# Side-chain swaps in a minibinder against an IclR-like helix-turn-helix protein

Target sequence: MSSEKYINAAQQRALRTLLILADHDLDGLTPGEIARLLATLPSNTTRDLANLRLAGLAEMLANGRWRITPRVAELAQTLQQNLDKARRRLEEIQRRYSRDHKE

Starting binder sequence: SLEEVKEAILALLEFLPSGEYYQEEFRKEYDRLVNSGGLSDAQIKRRLYIIAVIFTIAAAMEQNS

Computed backbone of the complex, before any changes:
């Protein structure tokens, strides 16, 4: 895939951190757990988390664990609502035109 | 249905920078979640949209770097 030329390795590591956090969005994860799951150095994880926090994508809880921010969850809910609405509208249109074409 | 959600998100991801890469990564995440056995369809659907947002943000960051 020639598109890999535009993939930034440090950005991809930070995004994999965010994906792992999304899997543990209730309890969160410690930086040590994240570094272990990604097989990366603790310093890399600290750097990635700092950048994700500055971007508003991750936050540290009082107990030192990290989670995705409510903003990411809100965007996901908005996307879900918009795609569900679009799918329902498309299905209704298809049903109207398809009922005369069955058979 | 979860399959309809999967296809809608894959269609969205197609238009991102590096879209084929994110489509492949999304398929892996989808399979992992549906095979987990411990999540309801609603819980899986919520996770899928979170992943879609994350990939959209990632692609946007790549475009603007």
């Amino acid at each position: 895939m020639s598109s890999e030329k535009y993939i930034n390795a440090a950005q991809q590591r930070a995004l994999r951190t965010l994906l792992i956090l999304a899997d543990h969005d209730l309890d969160g994860l410690t930086p040590g757990e994240i570094a272990r799951l990604l097989a990366t150095l603790p310093s890399n994880t600290t750097r990635d988390l700092a950048n994700l926090r500055l971007a508003g994508l991750a936050e540290m809880l009082a107990n030192g664990r990290w989670r995705i921010t409510p903003r990411v969850a809100e965007l996901a809910q908005t996307l879900q609502q918009n795609l569900d609405k679009a799918r329902r509208r498309l299905e209704e249109i298809q049903r109207r035109y398809s009922r005369d074409h069955k058979e | 249905s979860l399959e309809e959600v999967k296809e809608a998100i894959l269609a969205l991801l197609e238009f991102l920078p590096s879209g084929e890469y994110y489509q492949e990564e999304f398929r892996k995440e989808y399979d992992r979640l549906v095979n987990s056995g411990g999540l309801s369809d609603a819980q899986i659907k919520r996770r899928l949209y979170i992943i879609a947002v994350i990939f959209t943000i990632a692609a946007a960051m790549e475009q603007n770097s």

The target was an IclR-like helix-turn-helix domain-containing protein from Xanthomonadales, and the binder was a 65-residue minibinder with three helices. Every structure and outcome described here was computed rather than measured.

The site was largely helical and rich in leucine. The binder's third helix lay across target L15, L18, L19, L57, I68, L75, A76, L79 and L83. Polar target residues completed the site, among them Q12, the acidic D23 and D25, and the basic R87. Each trial was built on and compared with the best design so far, called the reference, which was initially the starting binder.

## Trial 1. R32E and M61Y

Binder R32, in helix 2, formed a salt bridge with target D23, while M61, in helix 3, only grazed target Q11. The doubly swapped variant's predicted affinity was far lower than that of the reference.

No reliable bound structure emerged. Glutamate may have turned attraction to D23 into repulsion, although its effect could not be separated from that of the bulky tyrosine.

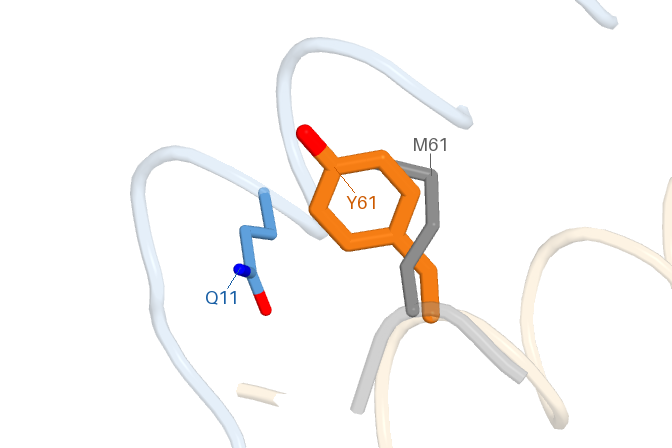
The M61Y swap beside target Q11, with the old side chain in gray, the new one in orange and the target in blue. In every panel, a dashed line is a polar contact in that particular model; the text follows the consensus of the predictions, so the two can differ.

## Trial 2. K45I

Binder K45, in helix 3, had no lasting contact with the target. With isoleucine in its place, binding was expected to persist essentially unchanged.

I45 merely brushed target Q80, probably burying too little surface to matter. The swap was not kept.

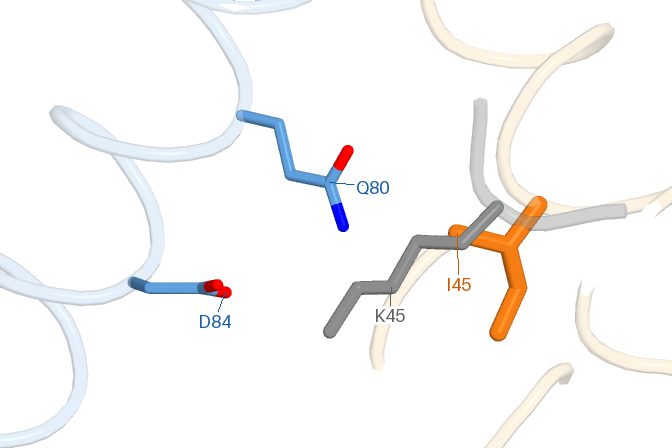
The K45I swap with target Q80 and D84.

## Trial 3. S18Y and R32H

Binder S18, in a loop, lightly touched target S3 and I7, and R32 paired with target D23. The two swaps left predicted affinity diminished relative to the reference.

Y18 settled against target Y6 and I7, but H32 scarcely reached D23. Histidine is shorter than arginine and mostly neutral, so the lost salt bridge plausibly outweighed the added packing.

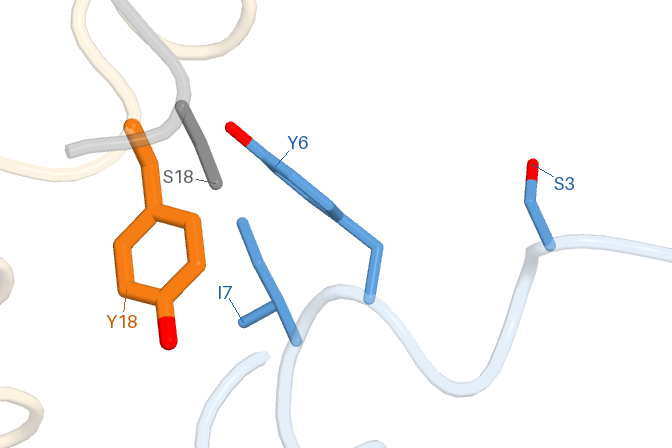
The S18Y swap with target S3, Y6 and I7.

## Trial 4. R46L and M61L

In binder helix 3, leucine replaced both R46, which formed a salt bridge with target D25, and M61, which skimmed target Q11. Modelling indicated impaired binding.

L61 preserved the faint contact with Q11, whereas L46 found no steady partner, and binder Y49 lost its packing against target L83. Removal of the charge pair was the likelier cause, though neither swap was tested alone.

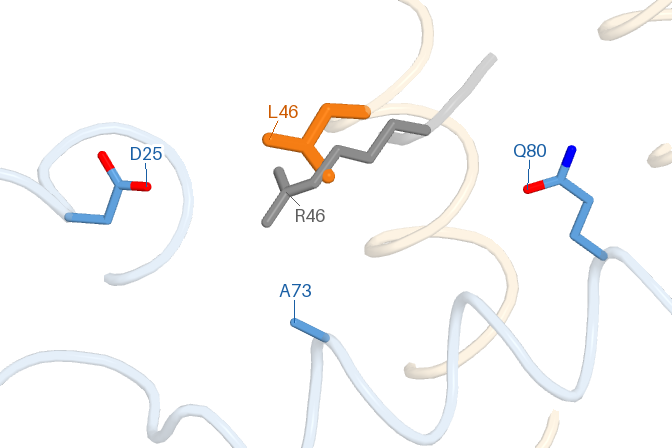
The R46L swap with target D25, A73 and Q80.

## Trial 5. E62Q

Binder E62, late in helix 3, was hydrogen-bonded to target Q12. The glutamine variant's computed affinity seemed about the same as that of the reference.

Q62 instead lay against target Y6 and hydrogen-bonded to its backbone. This was apparently an even exchange, and the reference kept E62.

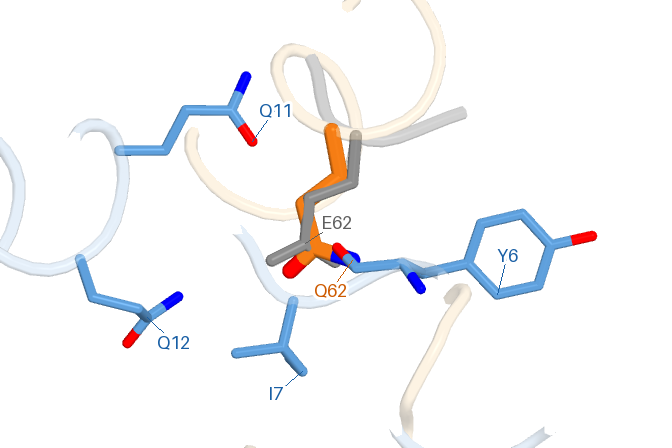
The E62Q swap with target Y6, I7, Q11 and Q12.

## Trial 6. Y49L and V53L

In binder helix 3, Y49 covered target A76, L79, Q80 and L83, while V53 fitted against target L75, A76 and L79. When both became leucine, binding was predicted to weaken sharply.

The variant could not be placed on the target with confidence. Leucine lacks tyrosine's broad ring and is larger than valine, so one or both positions probably required a particular shape as well as hydrophobicity.

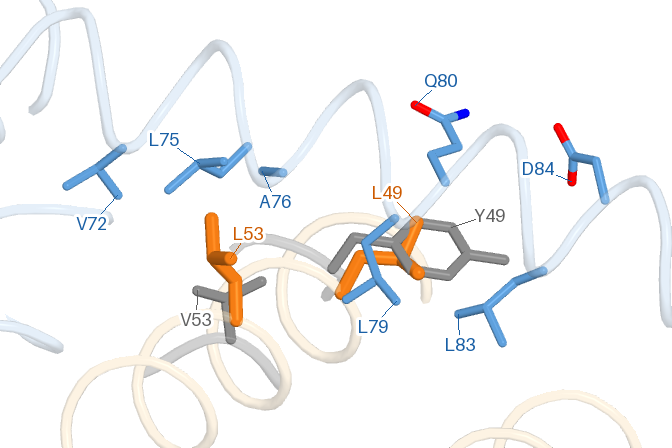
The Y49L and V53L swaps with target residues including L75, A76, L79, Q80 and L83.

## Trial 7. S18H and Y49S

Binder S18 sat at the fringe of target S3 and I7, and Y49 spanned the target helix from A76 to L83. After these swaps, modelled affinity stood below that of the reference.

H18 made no persistent contact, and S49 reached only A76. The loss of the ring's packing offered the simplest explanation, though H18 may have contributed.

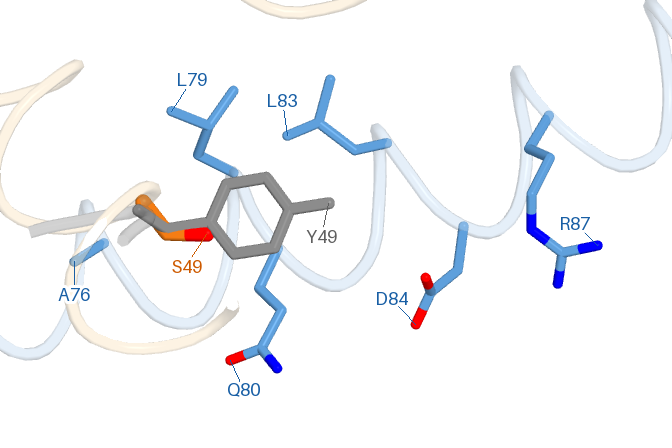
The Y49S swap with target residues including A76, L79, Q80 and L83.

## Trial 8. S65H

S65, the binder's C-terminal residue, did not steadily engage the target. The prediction for histidine was essentially unaltered binding.

H65 was equally disengaged, as might be expected of a free chain end. The starting design remained the reference.

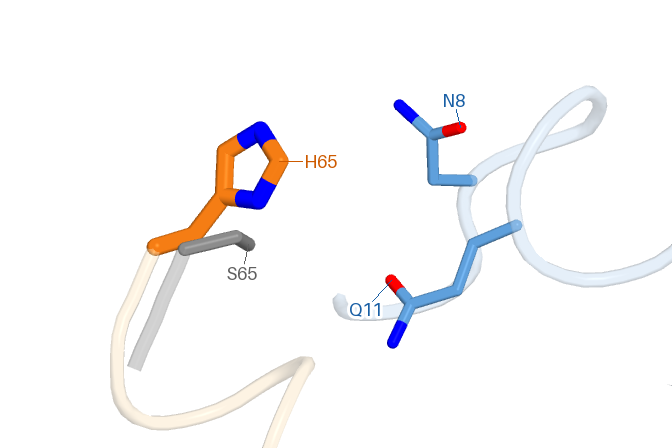
The S65H swap with target N8 and Q11.

## Trial 9. E4D and A58K

Binder E4, in helix 1, formed a salt bridge with target R87, and A58, in helix 3, rested on target L15. This variant's predicted affinity appeared far lower than the reference's.

There was no dependable complex to inspect. A long, charged lysine probably fitted poorly where alanine had met a hydrophobic surface, and the shorter aspartate may also have reached R87 less easily.

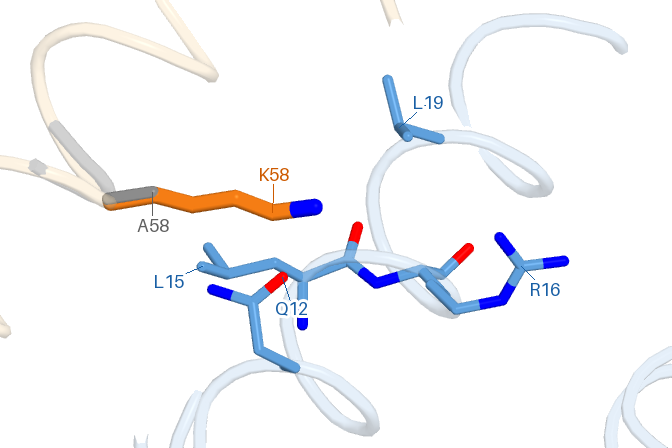
The A58K swap, with the variant laid onto the reference's pose, beside target Q12, L15, R16 and L19.

## Trial 10. A8D

Binder A8, in helix 1, had no regular partner on the target. When it became aspartate, binding was expected to strengthen.

D8 formed a salt bridge with target R87. The gain belonged to this swap alone and most likely reflected the new charge pair. The variant became the reference.

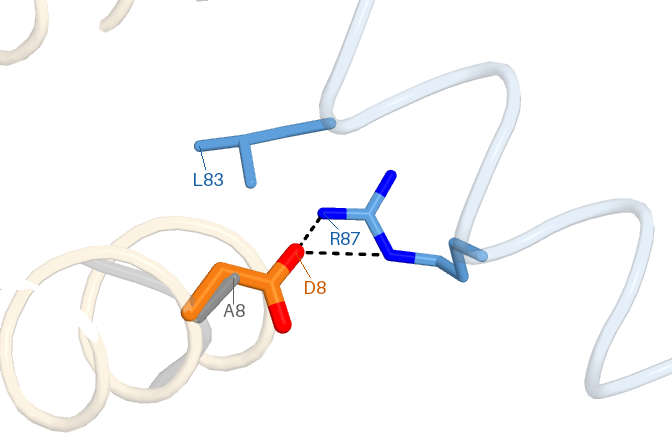
The A8D swap with target L83 and R87.

## Trial 11. D8Q and R32Y

Binder D8 and R32 formed salt bridges with target R87 and D23, respectively. Swapping both left computed affinity greatly diminished.

Q8 leaned on target L83, and Y32 held no stable contact. Neutral side chains could sustain neither salt bridge, which probably explained the decline, although each swap's share was unknown.

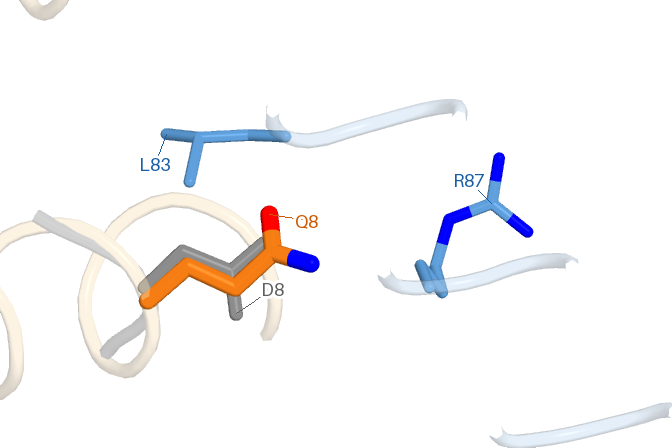
The D8Q swap with target L83 and R87.

## Trial 12. E4I and L12F

In helix 1 of the reference, E4 now packed against target R87, whose salt bridge was with binder D8, and L12 touched target L79. Modelling of the two swaps indicated improved binding.

I4 still packed against R87, and F12 reached target L83 as well as L79. Broader nonpolar contact may have outweighed the apparent costs: binder D8 came near the like-charged target D84, and binder Y21 stopped packing against target Q12. Both swaps joined A8D in the reference.

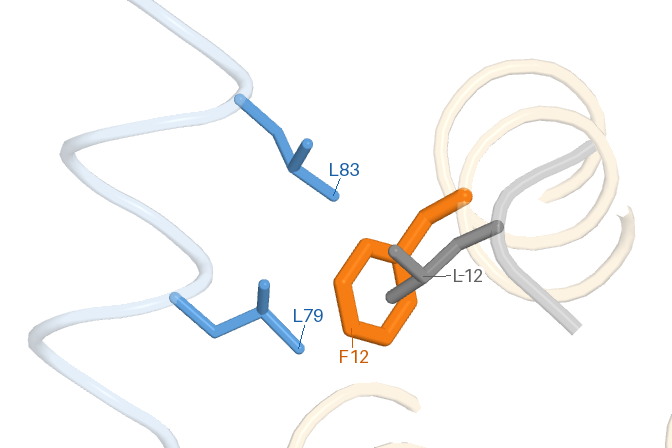
The L12F swap with target L79 and L83.

## Trial 13. I9F and F55W

Binder I9, in helix 1, made marginal contact with target L83, and F55, in helix 3, lay on target L19. With both enlarged, predicted affinity was much lower than that of the reference.

No convincing binding arrangement was obtained. The extra bulk may have crowded the interface or the binder's own core, but there were no contacts to decide the matter.

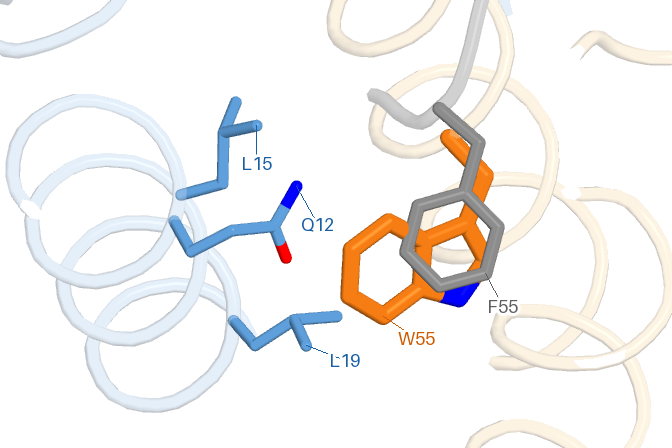
The F55W swap with target Q12, L15 and L19.

## Trial 14. F12H and I51T

Binder F12 lay against target L79 and L83, and I51, in helix 3, against target L19. When both swaps were applied, binding was predicted to strengthen.

H12 and T51 kept those partners. Binder Y21 regained its packing on target Q12, and binder Y22 its hydrogen bond to that residue. Binder R47 stopped packing against target D23 and moved its hydrogen bond from the backbone of D23 to that of L19. The unchanged local contacts did not explain the gain, which may have come from this wider resettling. Both swaps were carried forward.

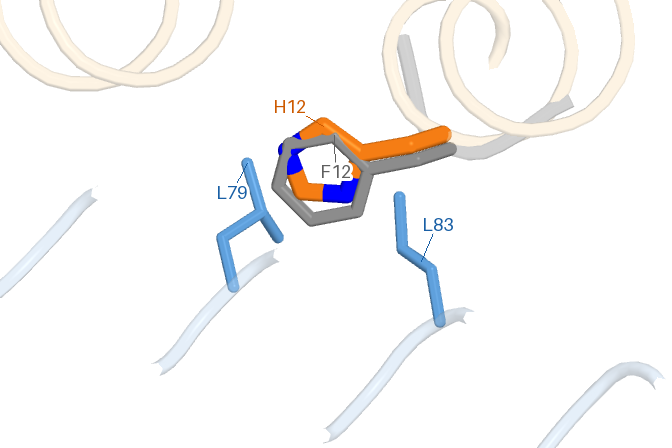
The F12H swap with target L79 and L83.

## Trial 15. E20S and R32K

In binder helix 2, E20 had no consistent target contact, while R32 still paired with target D23. These swaps left modelled affinity below that of the reference.

Neither S20 nor K32 held on to the target, and binder E29 came close to the similarly charged D23. Binder R47 resumed packing against D23 but lost its hydrogen bond to target L19. Positive charge alone seemed insufficient at position 32, perhaps because lysine lacks arginine's reach, though E20S was not excluded as a cause.

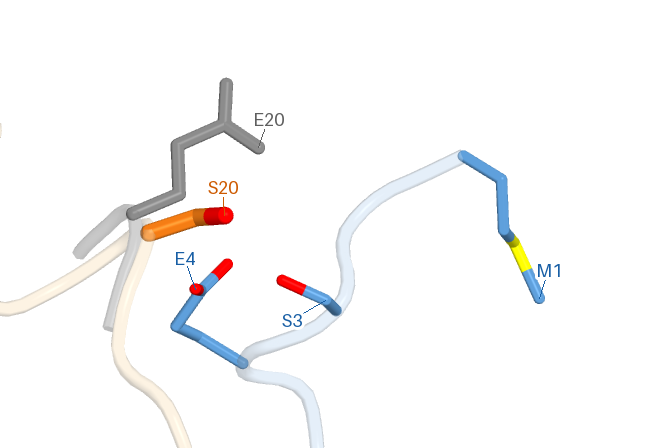
The E20S swap with target M1, S3 and E4.

## Trial 16. R47K

Binder R47, in helix 3, hydrogen-bonded to the backbone of target L19, packed against target A22 and formed a salt bridge with target D23. The prediction for lysine was severely impaired binding.

K47 retained the salt bridge and hydrogen-bonded to the backbone of D23, but gave up L19 and A22. Binder E62 also lost its packing against target Y6. Arginine's flat guanidinium group, with its several hydrogen-bond donors, probably supported a fit that lysine could not reproduce. R47 was retained.

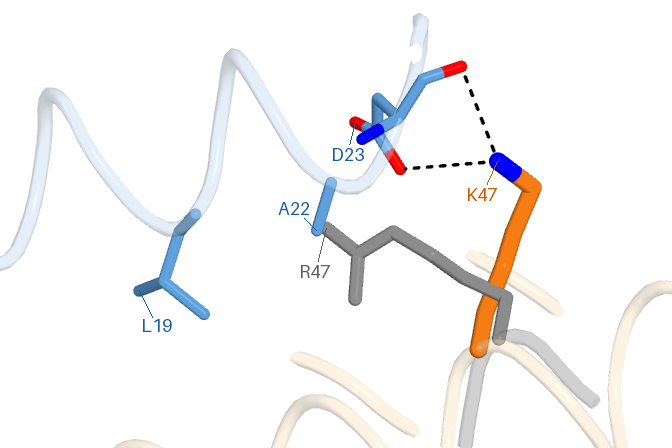
The R47K swap with target L19, A22 and D23.

## The resulting design and the target's preferences

The best design came from trial 14 and carried E4I, A8D, L12H and I51T. Its predicted binding was far better than that of the starting binder, and its interface was modelled with confidence.

Final binder sequence: SLEIVKEDILAHLEFLPSGEYYQEEFRKEYDRLVNSGGLSDAQIKRRLYITAVIFTIAAAMEQNS

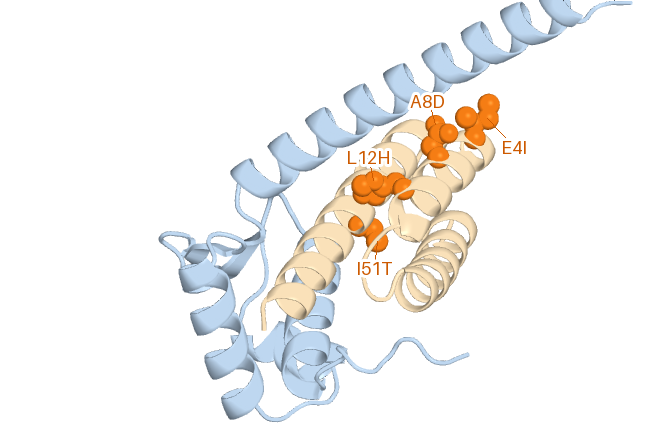
The whole final complex, with the target in pale blue, the binder in pale orange and side chains differing from the start as orange spheres.

The predictions favored a binder whose third helix matched the target's leucine-rich surface in shape, with a broad aromatic at Y49, a compact V53, phenylalanine at 55 and a small A58, although each was varied only alongside another swap. Binder I50, I54 and I57 extended this packing but were not varied, and position 51 accepted threonine. In helix 1, the favored designs had isoleucine at 4 against target R87 and a ring at 12 over target L79 and L83.

Around this core, the predictions favored complementary charge: binder D8 against target R87, R46 against target D25, and arginines at 32 and 47 against target D23. Single swaps supported D8 and R47 most directly, while every variant lacking R32 fared worse. Binder Y21, Y22 and E62 supplied hydrogen bonds to target Q12, though the swap at 62 mattered little, as did those at 45 and 65. The changes to avoid, on this computed evidence, were replacing the interface arginines, even with lysine, removing the ring at 49, and adding bulk or charge against target L15 and L19.